# Fitting a nanobody to a DUF86 domain-containing protein

An aspartate stands out at this site, a negative charge beside a patch of leucine, methionine and phenylalanine. It lies on a mostly helical surface of the target, a DUF86 domain-containing protein from the DPANN group.

Target sequence: MRKEEIKNKITVTADSIEIVKENFPDSFKNFSDSGLIKDGIYKKIEFAIESIIDIFNIINSDLRLGVPEVEEDVLNNLRKNKIFNSNILGLVEEMKGFRNILVHRYGEINDKQAFETIKAGLKDFELIIEEIEDFLKKN

Starting nanobody: QLQLVESGGGLVQAGGSMRLSCAASGSISDHRMGWHRQAPGKQRELVAAILGDGTVYDDSVKGRFTISRDNTKNTVYLQMNSLKVEDTAVYYCARIRIWAIQDDNYWGQGTQVTVSS

Modelled complex:
């Protein structure tokens, strides 16, 4: 298993989330008015979610859990083989939905909803990283 | 799909305690569960949430409220201590999907909590 590549992606994820925390406006008005800072926050969240998805792709491939035909197959393979608990996989599934909006519907994003989502959800990245780190210790 | 029924609300004096319960029609072990409240004329706000062993609280209730759950009974609890008049609201149990922008929370019908001075 490509543990060093996974560890590097964990570091990149954690660094991206720390940058978001350090720059996160204390109100929606300031977020809405922040210009490039808002765009940078969206990009860092997109990147953090992508890095988590990449880690799961690596684990699926290296444990030979099955060749995915669609993106959903990786999470389903991990769930069926009990690699991670269902609540963590559920968080990642929700994050993929949010990331798809950032990637494909950026001009249509509801900034108010996104602000509240990111504000409430930043701690979820810590939970996911902890589960991946625990997995690496056992494998 | 998942049905949620709140109970335990009522009238209580300031400084008092109250415990809310939320019975779910199915398994809650893999879900983020939580409590929102809505005071008259205010927007619904998150009070507390639980996922696995992890909990989060609104700053206004930290140290006074405790969320817990019993997965064998599919029940979520909110222990409310040192109640203030500002805590007066309808309290809703919900399955919370933070990253879902479409606001797909499953709500109970709510239970009224009234704190008198």
């Amino acid at each position: 298993m490509r543990k060093e590549e996974i560890k590097n992606k964990i570091t990149v994820t954690a660094d991206s989330i720390e940058i978001v925390k350090e720059n996160f406006p204390d109100s929606f008005k300031n977020f809405s008015d922040s210009g490039l800072i808002k765009d940078g926050i969206y990009k860092k969240i997109e990147f953090a979610i992508e890095s988590i998805i990449d880690i799961f792709n690596i684990i699926n491939s290296d444990l030979r859990l099955g060749v995915p035909e669609v993106e959903e197959d990786v999470l389903n393979n991990l769930r069926k083989n009990k690699i991670f608990n269902s609540n963590i996989l559920g968080l990642v599934e929700e994050m993929k939905g949010f990331r798809n909006i950032l990637v494909h519907r950026y001009g249509e994003i509801n900034d108010k909803q996104a602000f509240e989502t990111i504000k409430a959800g930043l701690k979820d990245f810590e939970l996911i990283i902890e589960e991946i780190e625990d997995f690496l210790k056992k494998n | 799909q998942l049905q949620l029924v709140e109970s335990g609300g009522g009238l209580v004096q300031a400084g008092g305690s109250m415990r809310l319960s939320c019975a779910a029609s199915g398994s809650i072990s893999d879900h983020r569960m939580g409590w929102h409240r809505q005071a008259p004329g205010k927007q619904r706000e998150l009070v507390a949430a639980i996922l696995g062993d992890g909990t989060v609280y609104d700053d206004s209730v930290k140290g006074r409220f405790t969320i817990s759950r019993d997965n064998t009974k599919n029940t979520v609890y909110l222990q409310m201590n040192s109640l203030k008049v500002e805590d007066t609201a309808v309290y809703y149990c919900a399955r919370i999907r933070i990253w879902a922008i479409q606001d797909d929370n499953y709500w109970g019908q709510g239970t009224q909590v009234t704190v008198s001075s």

Every structure and every statement about binding here comes from computation rather than experiment. Residues are numbered sequentially along each chain, without an antibody numbering scheme.

In the starting model, the binder's CDR3 loop lays W99 against the hydrophobic patch, while R32 in its CDR1 pairs with the aspartate, target D124. Each mutant is built from and compared with the baseline, the best design so far.

## R97F

Binder R97, in CDR3, rests against target E94. With phenylalanine in its place, is the mutant a stronger or a weaker predicted binder than the baseline?

Result: Neither; it is predicted to bind about equally, and R97 stays. F97 also lies against E94, suggesting that this contact needs no positive charge.

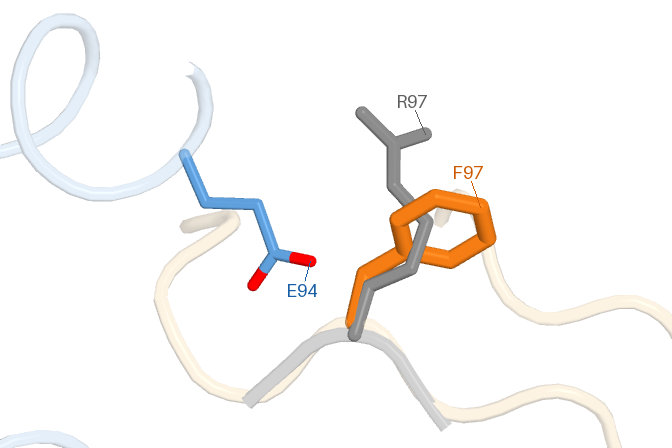
R97F is shown beside target E94, with the old side chain in gray, the new one in orange and the target's residues in blue. The close-ups each come from a single predicted structure, whose polar contacts are dashed; the text follows the consensus of the predictions, so the two can differ.

## W99N

Binder W99 nestles among target E94, M95, F98, T117, G121 and F125 and hydrogen bonds to D124. Does a small, polar asparagine cost any predicted binding?

Result: No; modelled binding holds, and the baseline is unchanged. The nanobody adopts a different pose, with a backbone hydrogen bond between N99 and target T117, so this does not show that asparagine can do tryptophan's job in the original pose.

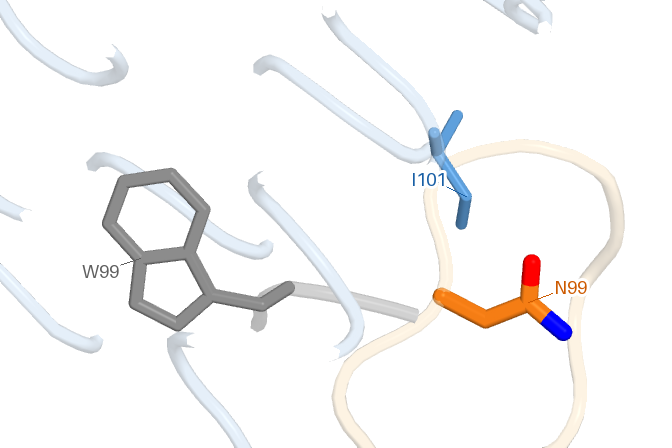
W99N is shown near target I101, with the old binder laid onto the new pose.

## D30T and W99V

Binder D30, in CDR1, touches target S86, and W99 covers the hydrophobic patch. How does replacing them with threonine and valine change binding?

Result: It severely erodes predicted binding, and both replacements are dropped. No reliable pose emerges. Valine lacks tryptophan's reach and side-chain hydrogen bond, a plausible cause, but neither replacement is tested alone.

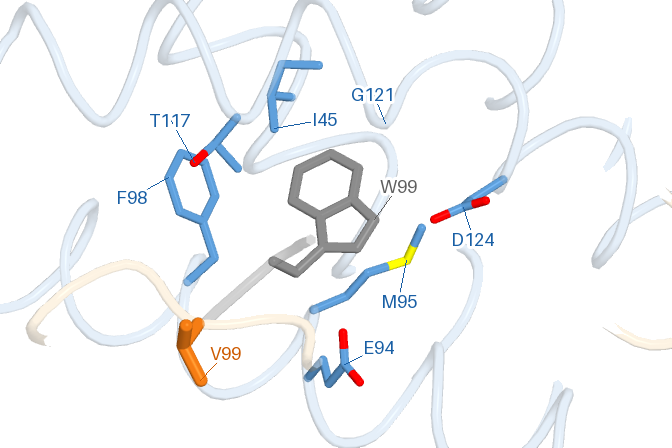
W99V is shown among target I45, E94, M95, F98, T117, G121 and D124, with the mutant laid onto the earlier design's pose.

## R32I

Binder R32 forms a salt bridge with target D124. Could isoleucine here strengthen binding?

Result: No, it is predicted to reduce binding greatly, so R32 stays. The mutant cannot be placed on the target with confidence. Isoleucine is short and uncharged, and the salt bridge it removes probably helps position the nanobody.

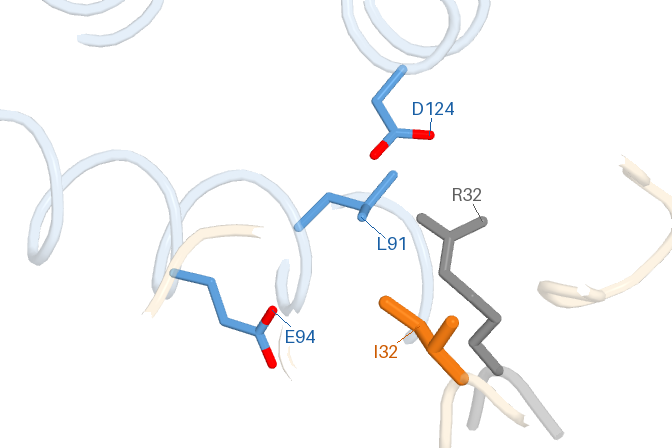
R32I is shown with target L91, E94 and D124.

## D30L and I101N

Binder D30 meets target S86, while binder I101, in CDR3, leans on the target's F98, I101 and Q113. With leucine at 30 and asparagine at 101, does the mutant gain or lose affinity?

Result: Neither; predicted affinity is conserved, and the baseline stands. L30 grazes target N87, N101 keeps only Q113, and binder D59 gains a salt bridge to target K119. Either the lost hydrophobic contacts matter little or the other changes offset them.

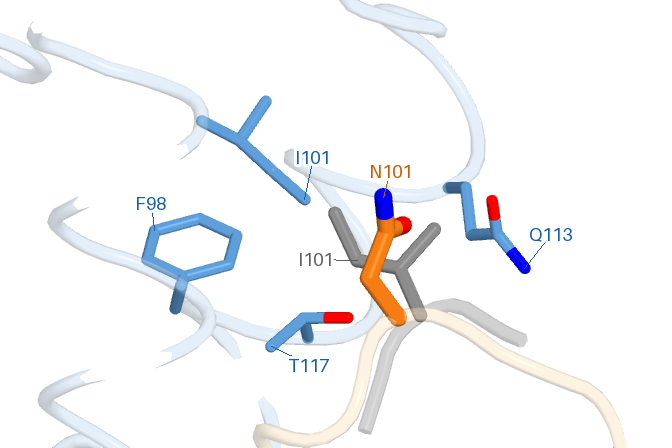
I101N in the binder is shown with target F98, I101, Q113 and T117.

## L51W

Binder L51, in CDR2, sits against target N87 and L91. Does tryptophan here make a stronger predicted binder or a weaker one?

Result: Neither; computed binding is about the same, and L51 stays. W51 keeps both neighbours and reaches target L127, while binder Q102 picks up target I101. The added contacts bring no clear benefit, for reasons the model leaves unclear.

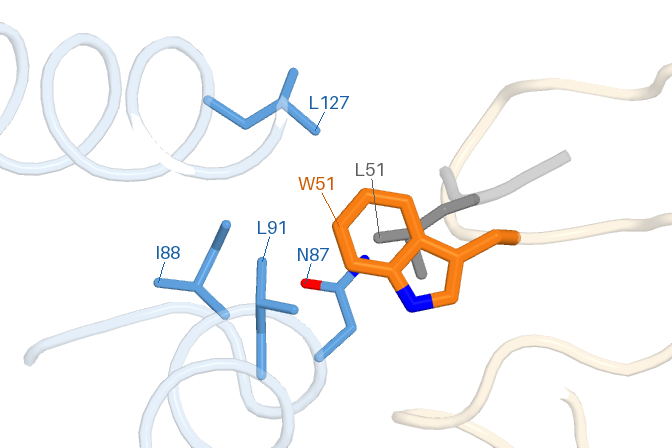
L51W is shown with target N87, I88, L91 and L127.

## D30P

Binder D30 contacts target S86. Does proline, which removes the charge and restricts the backbone, cost anything?

Result: No; predicted binding holds, and D30 is retained. P30 only brushes target S86 and N87, so this position seems to contribute little.

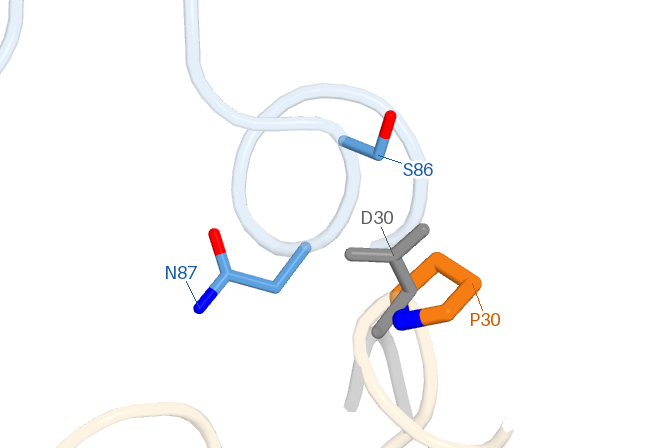
D30P is shown with target S86 and N87.

## R97Y

Binder R97 lies alongside target E94. How does tyrosine here change binding?

Result: It leaves predicted binding much as it is, and is not carried forward. Y97 keeps the E94 contact, and its hydroxyl apparently adds nothing over phenylalanine.

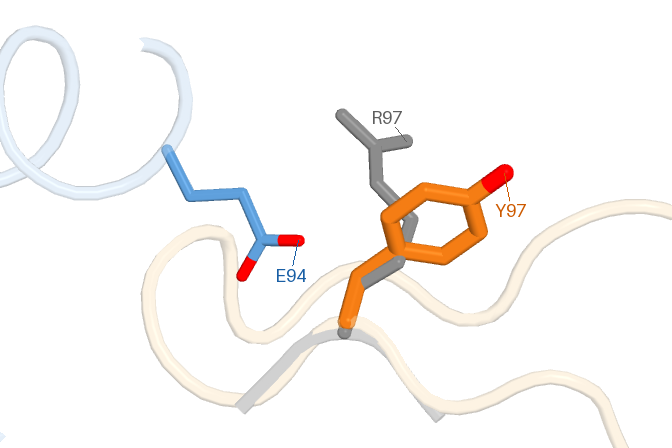
R97Y is shown beside target E94.

## G54N

Binder G54, in CDR2, has no consistent contact with the target. Could asparagine here boost binding?

Result: Yes, it is expected to, and G54N enters the baseline. N54 reaches target L127. A side chain may cover surface that glycine leaves open, and asparagine often tolerates the backbone angles glycine takes in turns.

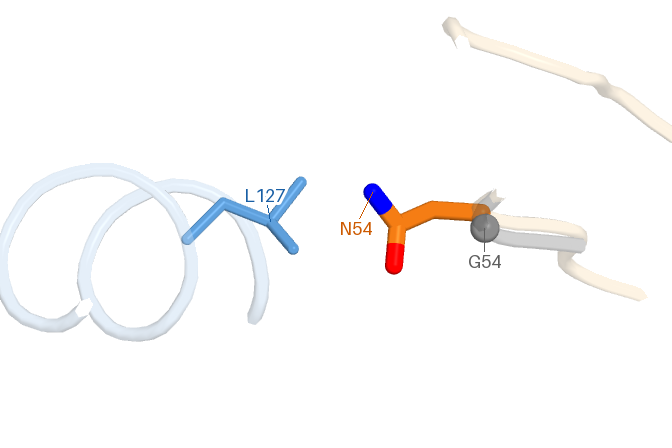
G54N is shown beside target L127.

## G52A and I101G

Binder G52, in CDR2, skims target N87, and binder I101 rests on target F98, I101 and Q113. With alanine at 52 and glycine at 101, does the mutant gain or lose affinity?

Result: It gains predicted affinity, and both replacements join the baseline. A52 still only skims N87, and G101 retains a faint contact with Q113. Binder D59 forms a salt bridge to target K119, though that also appears in the D30L and I101N mutant without a gain. Glycine may let CDR3 settle more comfortably, but this pair cannot assign the credit.

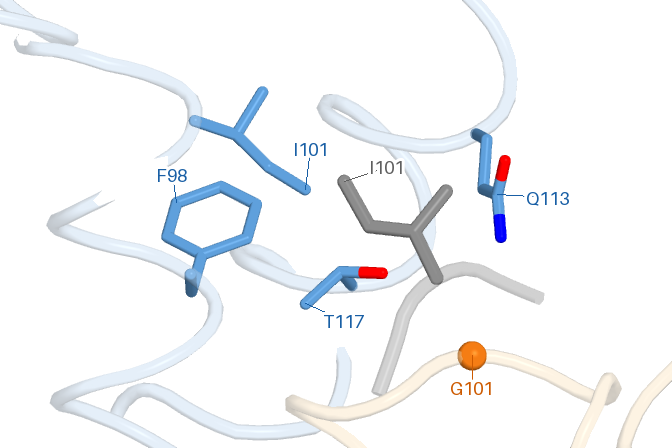
I101G in the binder is shown with target F98, I101, Q113 and T117.

## R97F in the A52, N54 and G101 background

Binder R97 now makes a salt bridge with target E94 as well as lying against it. Is the phenylalanine mutant a stronger or a weaker predicted binder than this baseline?

Result: Neither; modelled binding is equivalent, and R97 stays. F97 keeps the contact without the charge pairing, so this salt bridge appears dispensable.

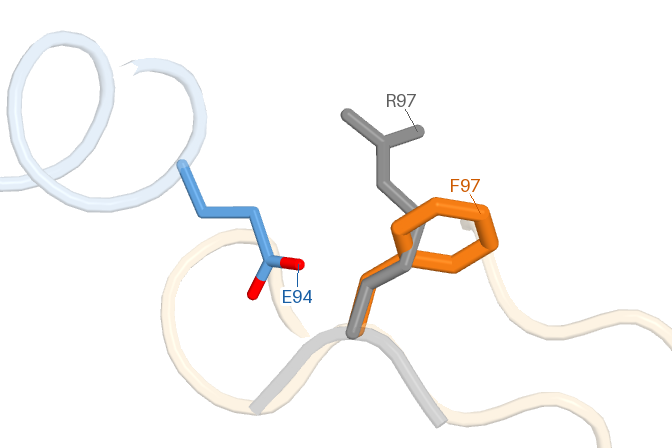
R97F is shown next to target E94.

## G101L

Binder G101 scarcely reaches target Q113. Does leucine here cost any binding?

Result: Yes, predicted binding falls, and G101 stays. L101 contacts target F98, I101 and Q113, but binder I98 loses its contact with target T117. Bulk at 101 may shift the rest of CDR3 out of its preferred fit.

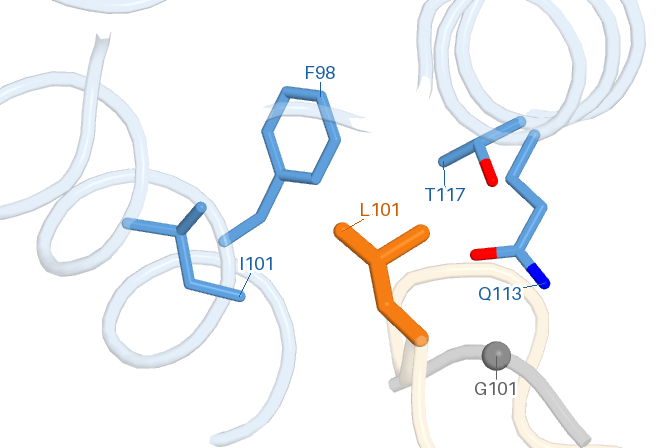
G101L is shown with target F98, I101, Q113 and T117.

## L51Y

Binder L51 still touches target N87 and L91. How does tyrosine here change binding?

Result: It boosts predicted binding, and L51Y joins the baseline. Y51 lies across target L91 and L127, while binder N54 gives up L127. Binder D30 now meets target N87, R32 hydrogen bonds to the backbone of target A120, and framework L46 gains a backbone hydrogen bond with target E116.

An aromatic ring suits the two leucines, but tryptophan reaches them too without a gain. Tyrosine's smaller ring may allow the wider adjustment, although the two are tested on different baselines.

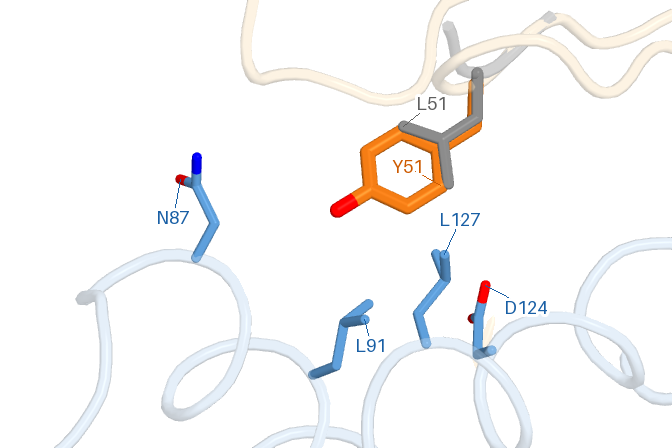
L51Y is shown with target N87, L91, D124 and L127, with the old binder laid onto the new pose.

## R97F in the Y51 background

Binder R97 still lies against target E94 and pairs with its charge. Does the phenylalanine mutant gain or lose affinity against this baseline?

Result: It gains predicted affinity, and R97F is carried forward. F97 touches E94 just as in the earlier, neutral mutants, so its contacts do not explain the difference. Perhaps the fit that accompanies Y51 accommodates the ring better.

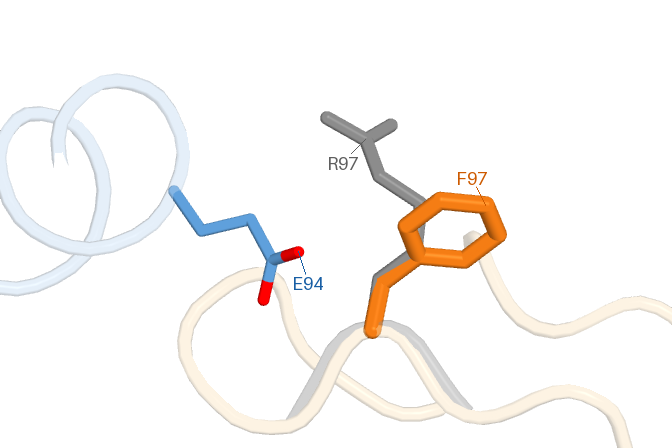
R97F is shown with target E94.

## G101L in the Y51 and F97 background

Binder G101 again makes only glancing contact with target Q113. Could leucine boost binding in this setting?

Result: No, it is predicted to reduce binding, and G101 stays. L101 meets target F98 and Q113, while binder A100 loses its contact with target E94. Once more, a local gain seems to come at the expense of the neighbouring loop residues.

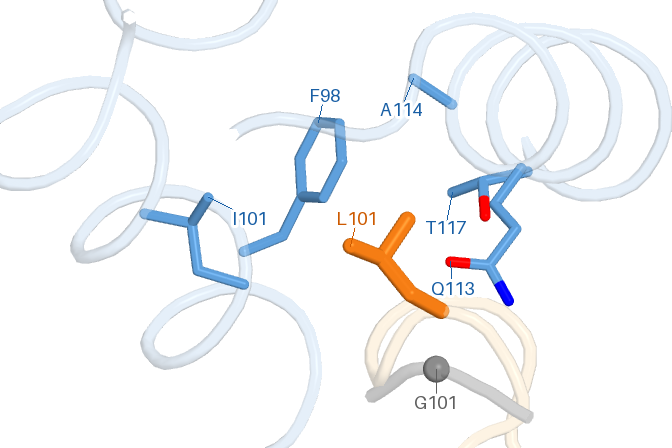
G101L is shown with target F98, I101, Q113, A114 and T117.

## L51Y, G52A, G54N, R97F and I101G together

The best design carries these five replacements. It is predicted to bind far better than the starting nanobody, and its interface is modelled with confidence.

Final sequence: QLQLVESGGGLVQAGGSMRLSCAASGSISDHRMGWHRQAPGKQRELVAAIYADNTVYDDSVKGRFTISRDNTKNTVYLQMNSLKVEDTAVYYCARIFIWAGQDDNYWGQGTQVTVSS

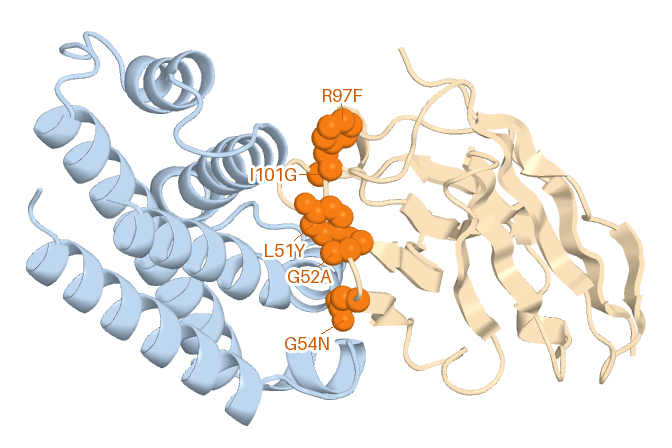
The whole final complex is shown with the target in pale blue, the binder in pale orange and the side chains that differ from the start as orange spheres.

## What does this target want from a binder?

The predictions favor a binder that engages both target D124 and the hydrophobic patch beside it. Binder R32 supplies the salt bridge, while W99 hydrogen bonds to D124 and fits among target residues including I45, M95, F98, I118 and F125. Backbone hydrogen bonds linking binder I98 and W99 to target E94, and I98 to target T117, appear to secure CDR3.

Around this core, the models favor tyrosine at binder position 51, over target L91 and L127, and asparagine at 54, which ends up against target K123. They prefer glycine to leucine at 101. Phenylalanine at 97 helps only once Y51 is present, so a neutral replacement can be worth retesting. Alanine at 52 is never tested alone, and position 30 appears tolerant.

The predictions argue against trading R32 for a hydrophobic residue such as isoleucine, and against adding leucine's bulk at 101 just to gain contacts. Shrinking W99 also looks risky: asparagine preserves predicted binding in a different pose, and valine, together with D30T, sharply lowers it.